Mutating a minibinder against a Lautropia mirabilis DUF6314 family protein

The binder covers a surface of strands and loops on a DUF6314 family protein from Lautropia mirabilis, where aromatic and aliphatic side chains lie among charged ones. The binder itself has 63 residues, arranged as six strands and a closing loop. All structures and binding outcomes here are computational estimates, and none has been measured.

Target: MFTLGPAGHSHNRTVHHILFPLMTRITQLEFRAESGPGSRMEWNYRGSGHVQVTVDGPDVFFQEAFTLDNGLPCQDRKCWHFGAEGIIFRHFREQRFQDILLLVPDAGGFAPVSPQENAIPPNGIHLVAQTPYSCPPDRYDGSLSSLHDGTLELRLRITGTRKDEDIRYRYRADPG

Starting binder, the first baseline: RLRLRIVGVDEDNNPIVDVEKDSGVRVEITDNAIVVYDDDEPFVYLDRNDDGTWDIGPFLLRR

Q: Is predicted binding to the target enhanced by the Y45P/G57D mutant?

A: No, diminished. In the binder's fifth strand, Tyr45 only grazes target Arg93, whereas proline rests on target Met41 and Trp43 but lacks the amide hydrogen used in strand pairing. In the closing loop, Asp57 adds hydrogen bonds to target His91 and Tyr169, yet approaches the negative target Asp76. Strand distortion or repulsion could outweigh the gains.

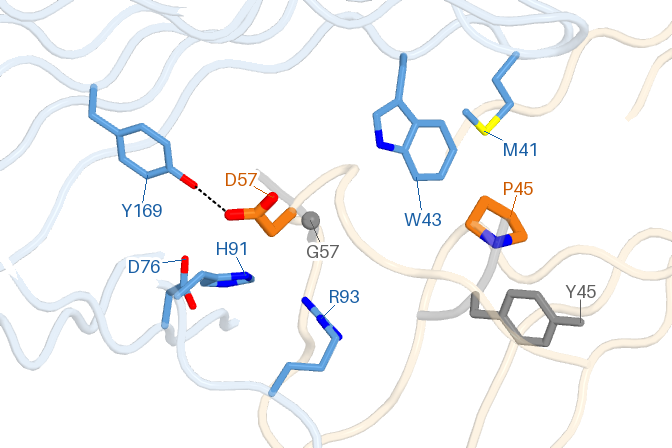
Y45P/G57D near target Met41, Trp43, Asp76 and His91, with old side chains gray, new ones orange and target residues blue. Each close-up shows one of several predicted models, with close polar atoms joined by dashes; only those that persist from model to model count as bonds in the text.

Q: Briefly: L60A/L61V and predicted binding?

A: No appreciable effect, so the baseline stays. Binder loop position 60 gives up target Trp43, Tyr140 and Lys163, while position 61 leaves target Arg93. The contacts do not explain why these losses cost so little.

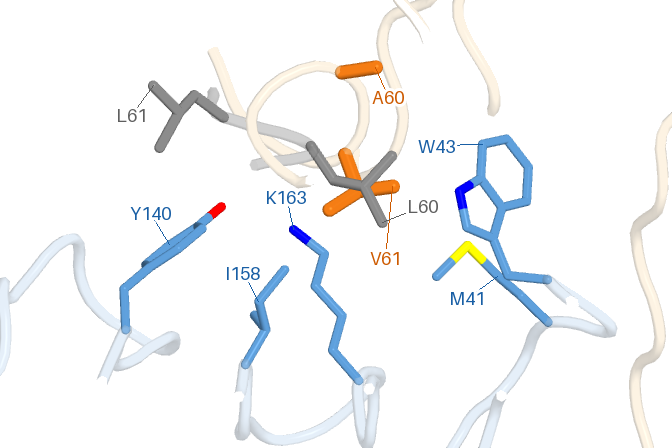
L60A/L61V near target Trp43, Tyr140 and Lys163, with the old binder laid onto the new pose.

Q: Does V9T/P15T strengthen or weaken the modelled complex?

A: Weakens it. Val9 and Pro15, in the binder's first and second strands, both lean on target Leu72, and neither threonine keeps a steady contact. The first strand also loses its backbone pairing and salt bridge with target Glu42, suggesting that this edge loosens.

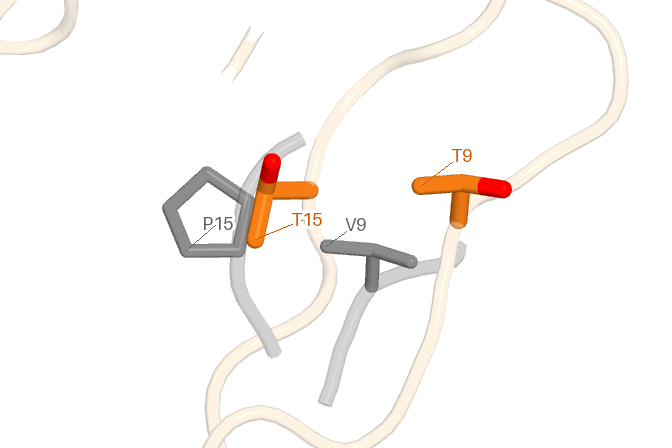
V9T/P15T, with the old binder laid onto the new pose and no target residue close enough to draw.

Q: Is I6T/D38S predicted to strengthen or weaken binding?

A: Predicted to weaken it. The binder's first-strand Ile6 lies against target Trp43 and Tyr45, and the smaller, polar threonine keeps only the tyrosine. In the fourth strand, Ser38 hydrogen-bonds to target Arg40 but cannot replace aspartate's salt bridges to target Arg40 and Arg162. Either loss may matter.

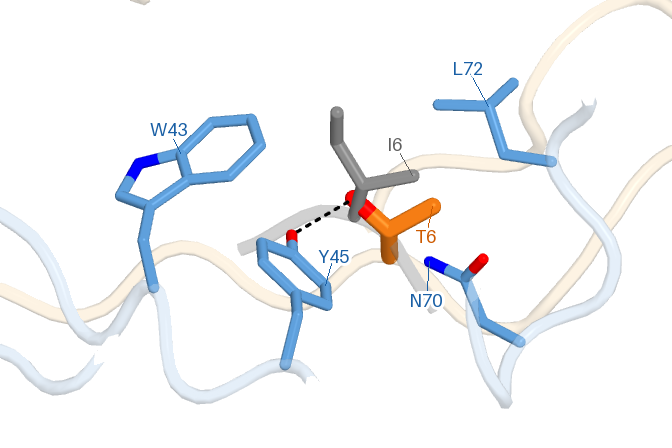
I6T beside target Trp43, Tyr45, Asn70 and Leu72.

Q: Is computed binding enhanced by D55Q/I56L?

A: Yes, enhanced, and this mutant becomes the baseline. Neutral Gln55, in the binder's sixth strand, removes a negative charge near target Asp76. Next door, Leu56 keeps target Phe66, Leu68 and Cys74, trades target Trp43 and Tyr45 for Phe31, and bonds through its backbone to Asp76. Relieved repulsion and a better hydrophobic fit are both plausible causes.

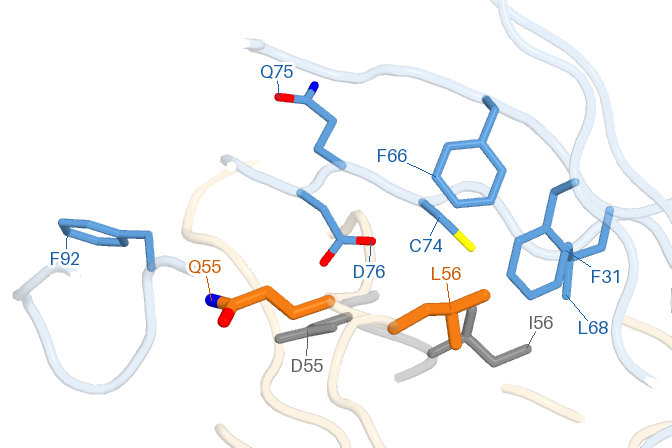
D55Q/I56L among target Phe31, Phe66, Leu68, Cys74 and Asp76.

Q: In brief, what does L2G/V25F do to predicted binding?

A: Improves it, and both mutations join the baseline. Near the binder's N terminus, glycine surrenders Leu2's packing against target Arg40, while third-strand Phe25 settles against that arginine, which valine hardly reaches. An aromatic face suits arginine's flat guanidinium group, and glycine may make room, though their contributions cannot be separated.

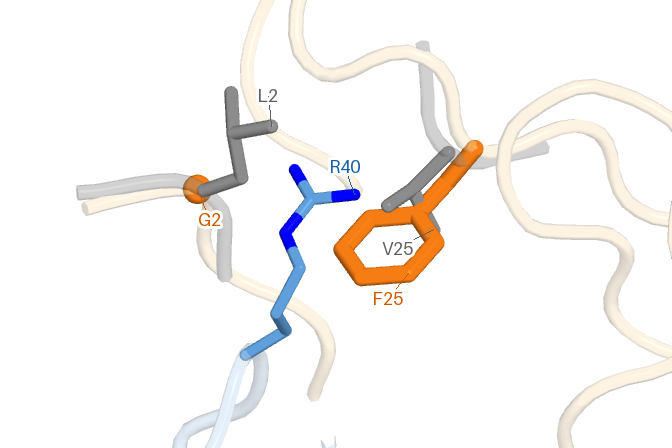
L2G/V25F around target Arg40.

Q: Does L46F/F59W strengthen or weaken the predicted complex?

A: Weakens it. The binder's fifth-strand Phe46 gains contact with target Trp43, while loop residue 59 moves from Trp43 to target His91, Tyr140 and Leu156. Binder Leu56 loses its backbone bond to target Asp76. The larger rings may displace the loop, although the contacts give no clear cause.

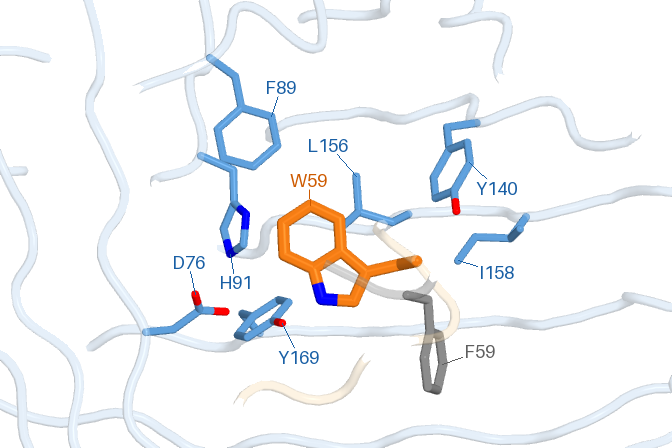
F59W near target His91, Tyr140 and Leu156.

Q: Is V9T/L61R expected to strengthen or weaken binding?

A: Expected to strengthen it, and the pair is carried forward. Binder Thr9 retains valine's contacts with target Gly71 and Leu72, so threonine can fit here, at least with binder Pro15 present. Loop residue 61 leaves target Tyr133 and Tyr140 for Glu94, a suitable partner for arginine despite the nearby target Arg93. Binder Phe59 also gains target Met41 and Lys163, so the benefit may come from a resettled loop.

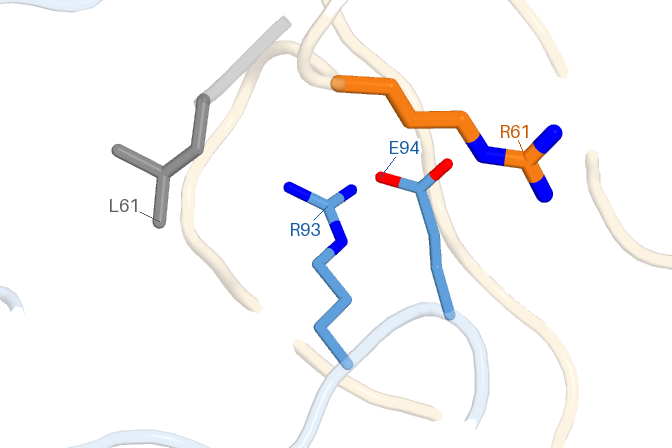
L61R near target Arg93 and Glu94, with the old binder laid onto the new pose.

Q: On this baseline, is predicted binding enhanced by L46F/F59W?

A: No, greatly diminished. Binder residue 46 touches target Trp43 either way. Binder Phe59, however, now nestles among target Met41, Trp43, Ile158, Lys163 and Glu165, and tryptophan abandons them for target His91, Arg93, Tyr140 and Leu156. The same mutations probably cost more because there is now a better fit to lose.

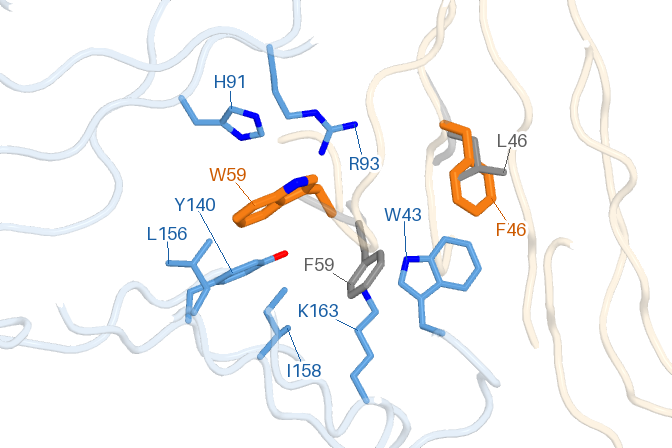
L46F/F59W with target Trp43, His91, Arg93, Tyr140 and Leu156.

Q: Briefly: R1M/Y45P and modelled binding?

A: Impairs it severely. At the binder's tip, Met1 stays against target Arg40 without arginine's like charge, which looks harmless. Binder Pro45 meets target Trp43 but forfeits tyrosine's backbone bond to target Arg93, and binder Leu4 and Phe43 lose backbone bonds to the target too. Proline in a strand is the likelier culprit.

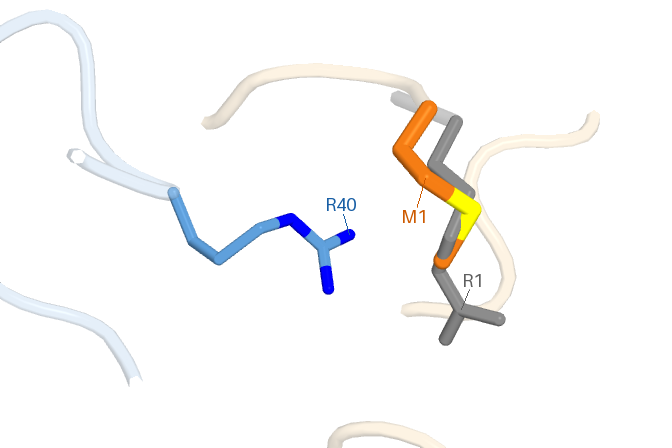
R1M beside target Arg40.

Q: Does F25L/V44A strengthen or weaken the computed complex?

A: Weakens it. Binder Leu25 still meets target Arg40, and fifth-strand Ala44 still meets target Met41, but each offers less surface. Binder Phe59 also slips away from target Met41 and Lys163, so thinner packing around this target loop may be responsible.

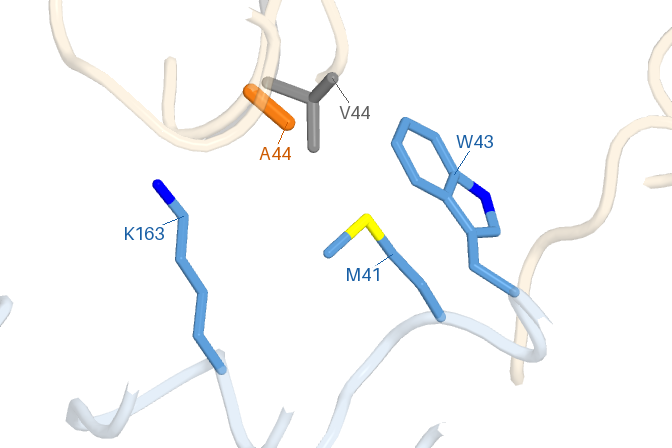
V44A near target Met41, Trp43 and Lys163.

Q: Is I6D/D39K predicted to strengthen or weaken binding?

A: Predicted to weaken it. Binder Asp6 hydrogen-bonds to target Tyr45 and Asn70 but, like threonine earlier, loses isoleucine's contact with target Trp43. Binder loop residue 39 goes from brushing target Arg162 to having no steady partner. Lost hydrophobic packing is a likely cause, though the charge reversal could contribute.

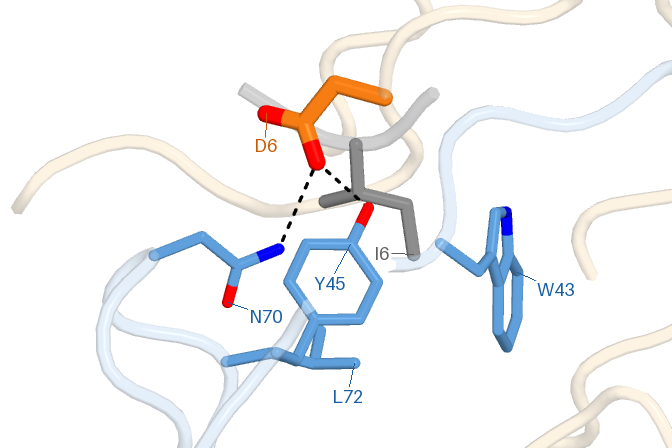
I6D beside target Trp43, Tyr45, Asn70 and Leu72.

Q: Is modelled binding enhanced by G57D/F59W?

A: No, diminished. Binder Asp57 exchanges glycine's backbone bond to target His91 for a hydrogen bond to target Tyr169, and again sits near target Asp76. Binder Trp59 again misses phenylalanine's pocket, lying against target His91, Arg93, Ile100 and Tyr140. Both charge and bulk may count against this loop.

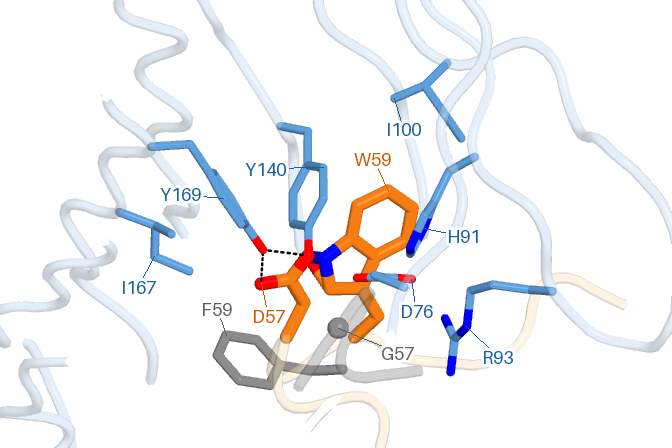
G57D/F59W among target Asp76, His91, Arg93, Tyr140 and Tyr169.

Q: In short, how does Y45P/L46F affect predicted binding?

A: Impairs it sharply. Binder Pro45 again swaps the backbone bond to target Arg93 for contact with target Trp43, while its neighbour at 46 shifts from Trp43 to target Leu72. Binder Phe43 lets go of target Lys163, suggesting a disturbance along the fifth strand.

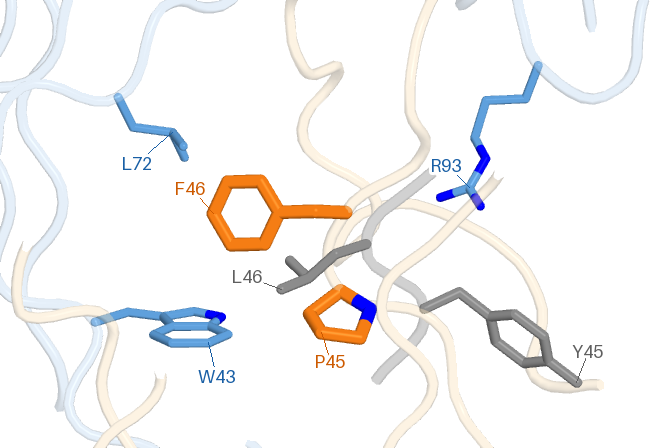
Y45P/L46F with target Trp43, Leu72 and Arg93.

Q: Does D18E/F43Y strengthen or weaken the modelled complex?

A: Weakens it. The binder's second-strand residue 18 has no steady target contact in either form. Fifth-strand Tyr43 keeps phenylalanine's packing with target Met41, Arg162 and Lys163 and adds hydrogen bonds to the backbone of target Arg40 and Arg162. However, binder Gly2 and Leu4 lose their backbone bonds to Arg40, so accommodating the hydroxyl may cost more than it returns.

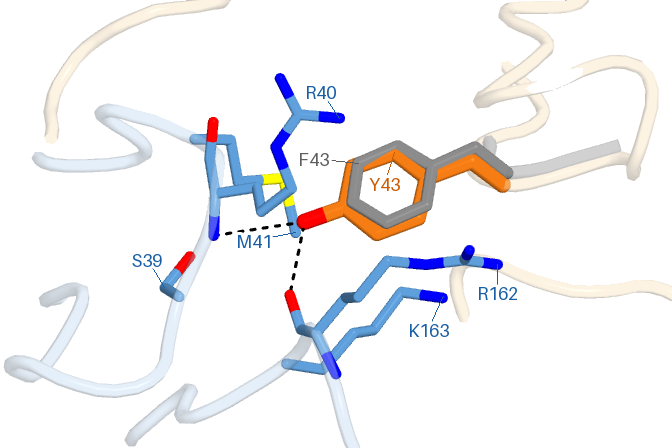
F43Y among target Arg40, Met41, Arg162 and Lys163.

Q: Is F25Y/P58M predicted to strengthen or weaken binding?

A: Predicted to weaken it greatly. Binder Tyr25 keeps target Arg40 and adds target Met41 and Arg162, but binder Gly2, Ser23 and Asp38 lose polar links to Arg40. In the closing loop, Pro58 rests on target His91, Arg93 and Tyr140, whereas methionine turns to target Ile158 and Ile167. Losing proline's rigidity, disrupting the arginine's partners, or both could explain the drop.

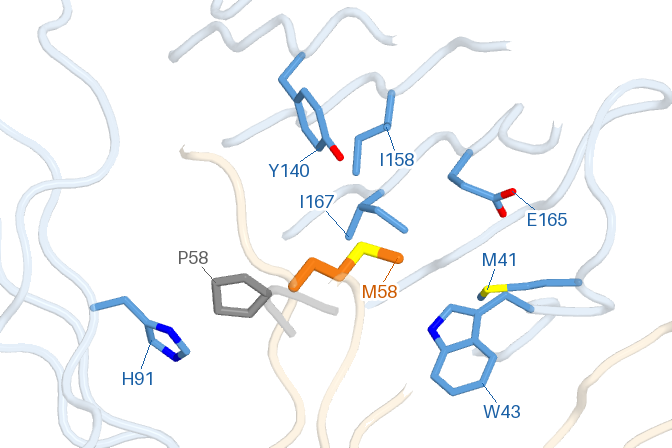
P58M near target His91, Tyr140, Ile158 and Ile167.

The best design overall carries L2G/V9T/V25F/D55Q/I56L/L61R. It is predicted to bind far better than the start, with a confidently modelled interface.

Final binder: RGRLRIVGTDEDNNPIVDVEKDSGFRVEITDNAIVVYDDDEPFVYLDRNDDGTWQLGPFLRRR

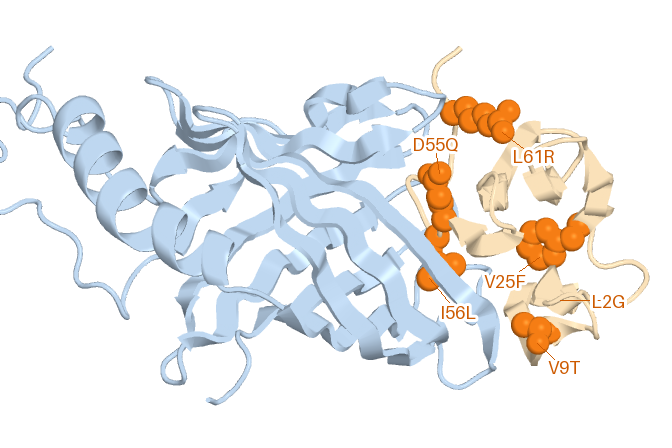
The whole final complex, with the target pale blue, the binder pale orange and side chains that differ from the start as orange spheres.

The predictions favor a binder with closely fitted hydrophobic side chains: Ile6 against target Trp43 and Tyr45, Leu56 among target Phe31, Phe66 and Leu68, Val44 and Phe59 on target Met41, and Pro15 on target Leu72. Around target Arg40 and Arg162, they favor phenylalanine at binder positions 25 and 43 and an acid at 38. They also favor neutral binder residues at 55 and 57, near target Asp76, and proline at 58, while accepting arginine at 61 beside target Glu94. Backbone pairing through binder Leu4 and Trp54 holds the first and sixth strands to the target.

The predictions disfavor proline at binder position 45, polar residues at 6, aspartate at 57, and extra bulk at 46 and 59. Because the mutations come in pairs, each of these preferences is an inference. Across them, new contacts often fail to repay the loss of existing packing and backbone bonds.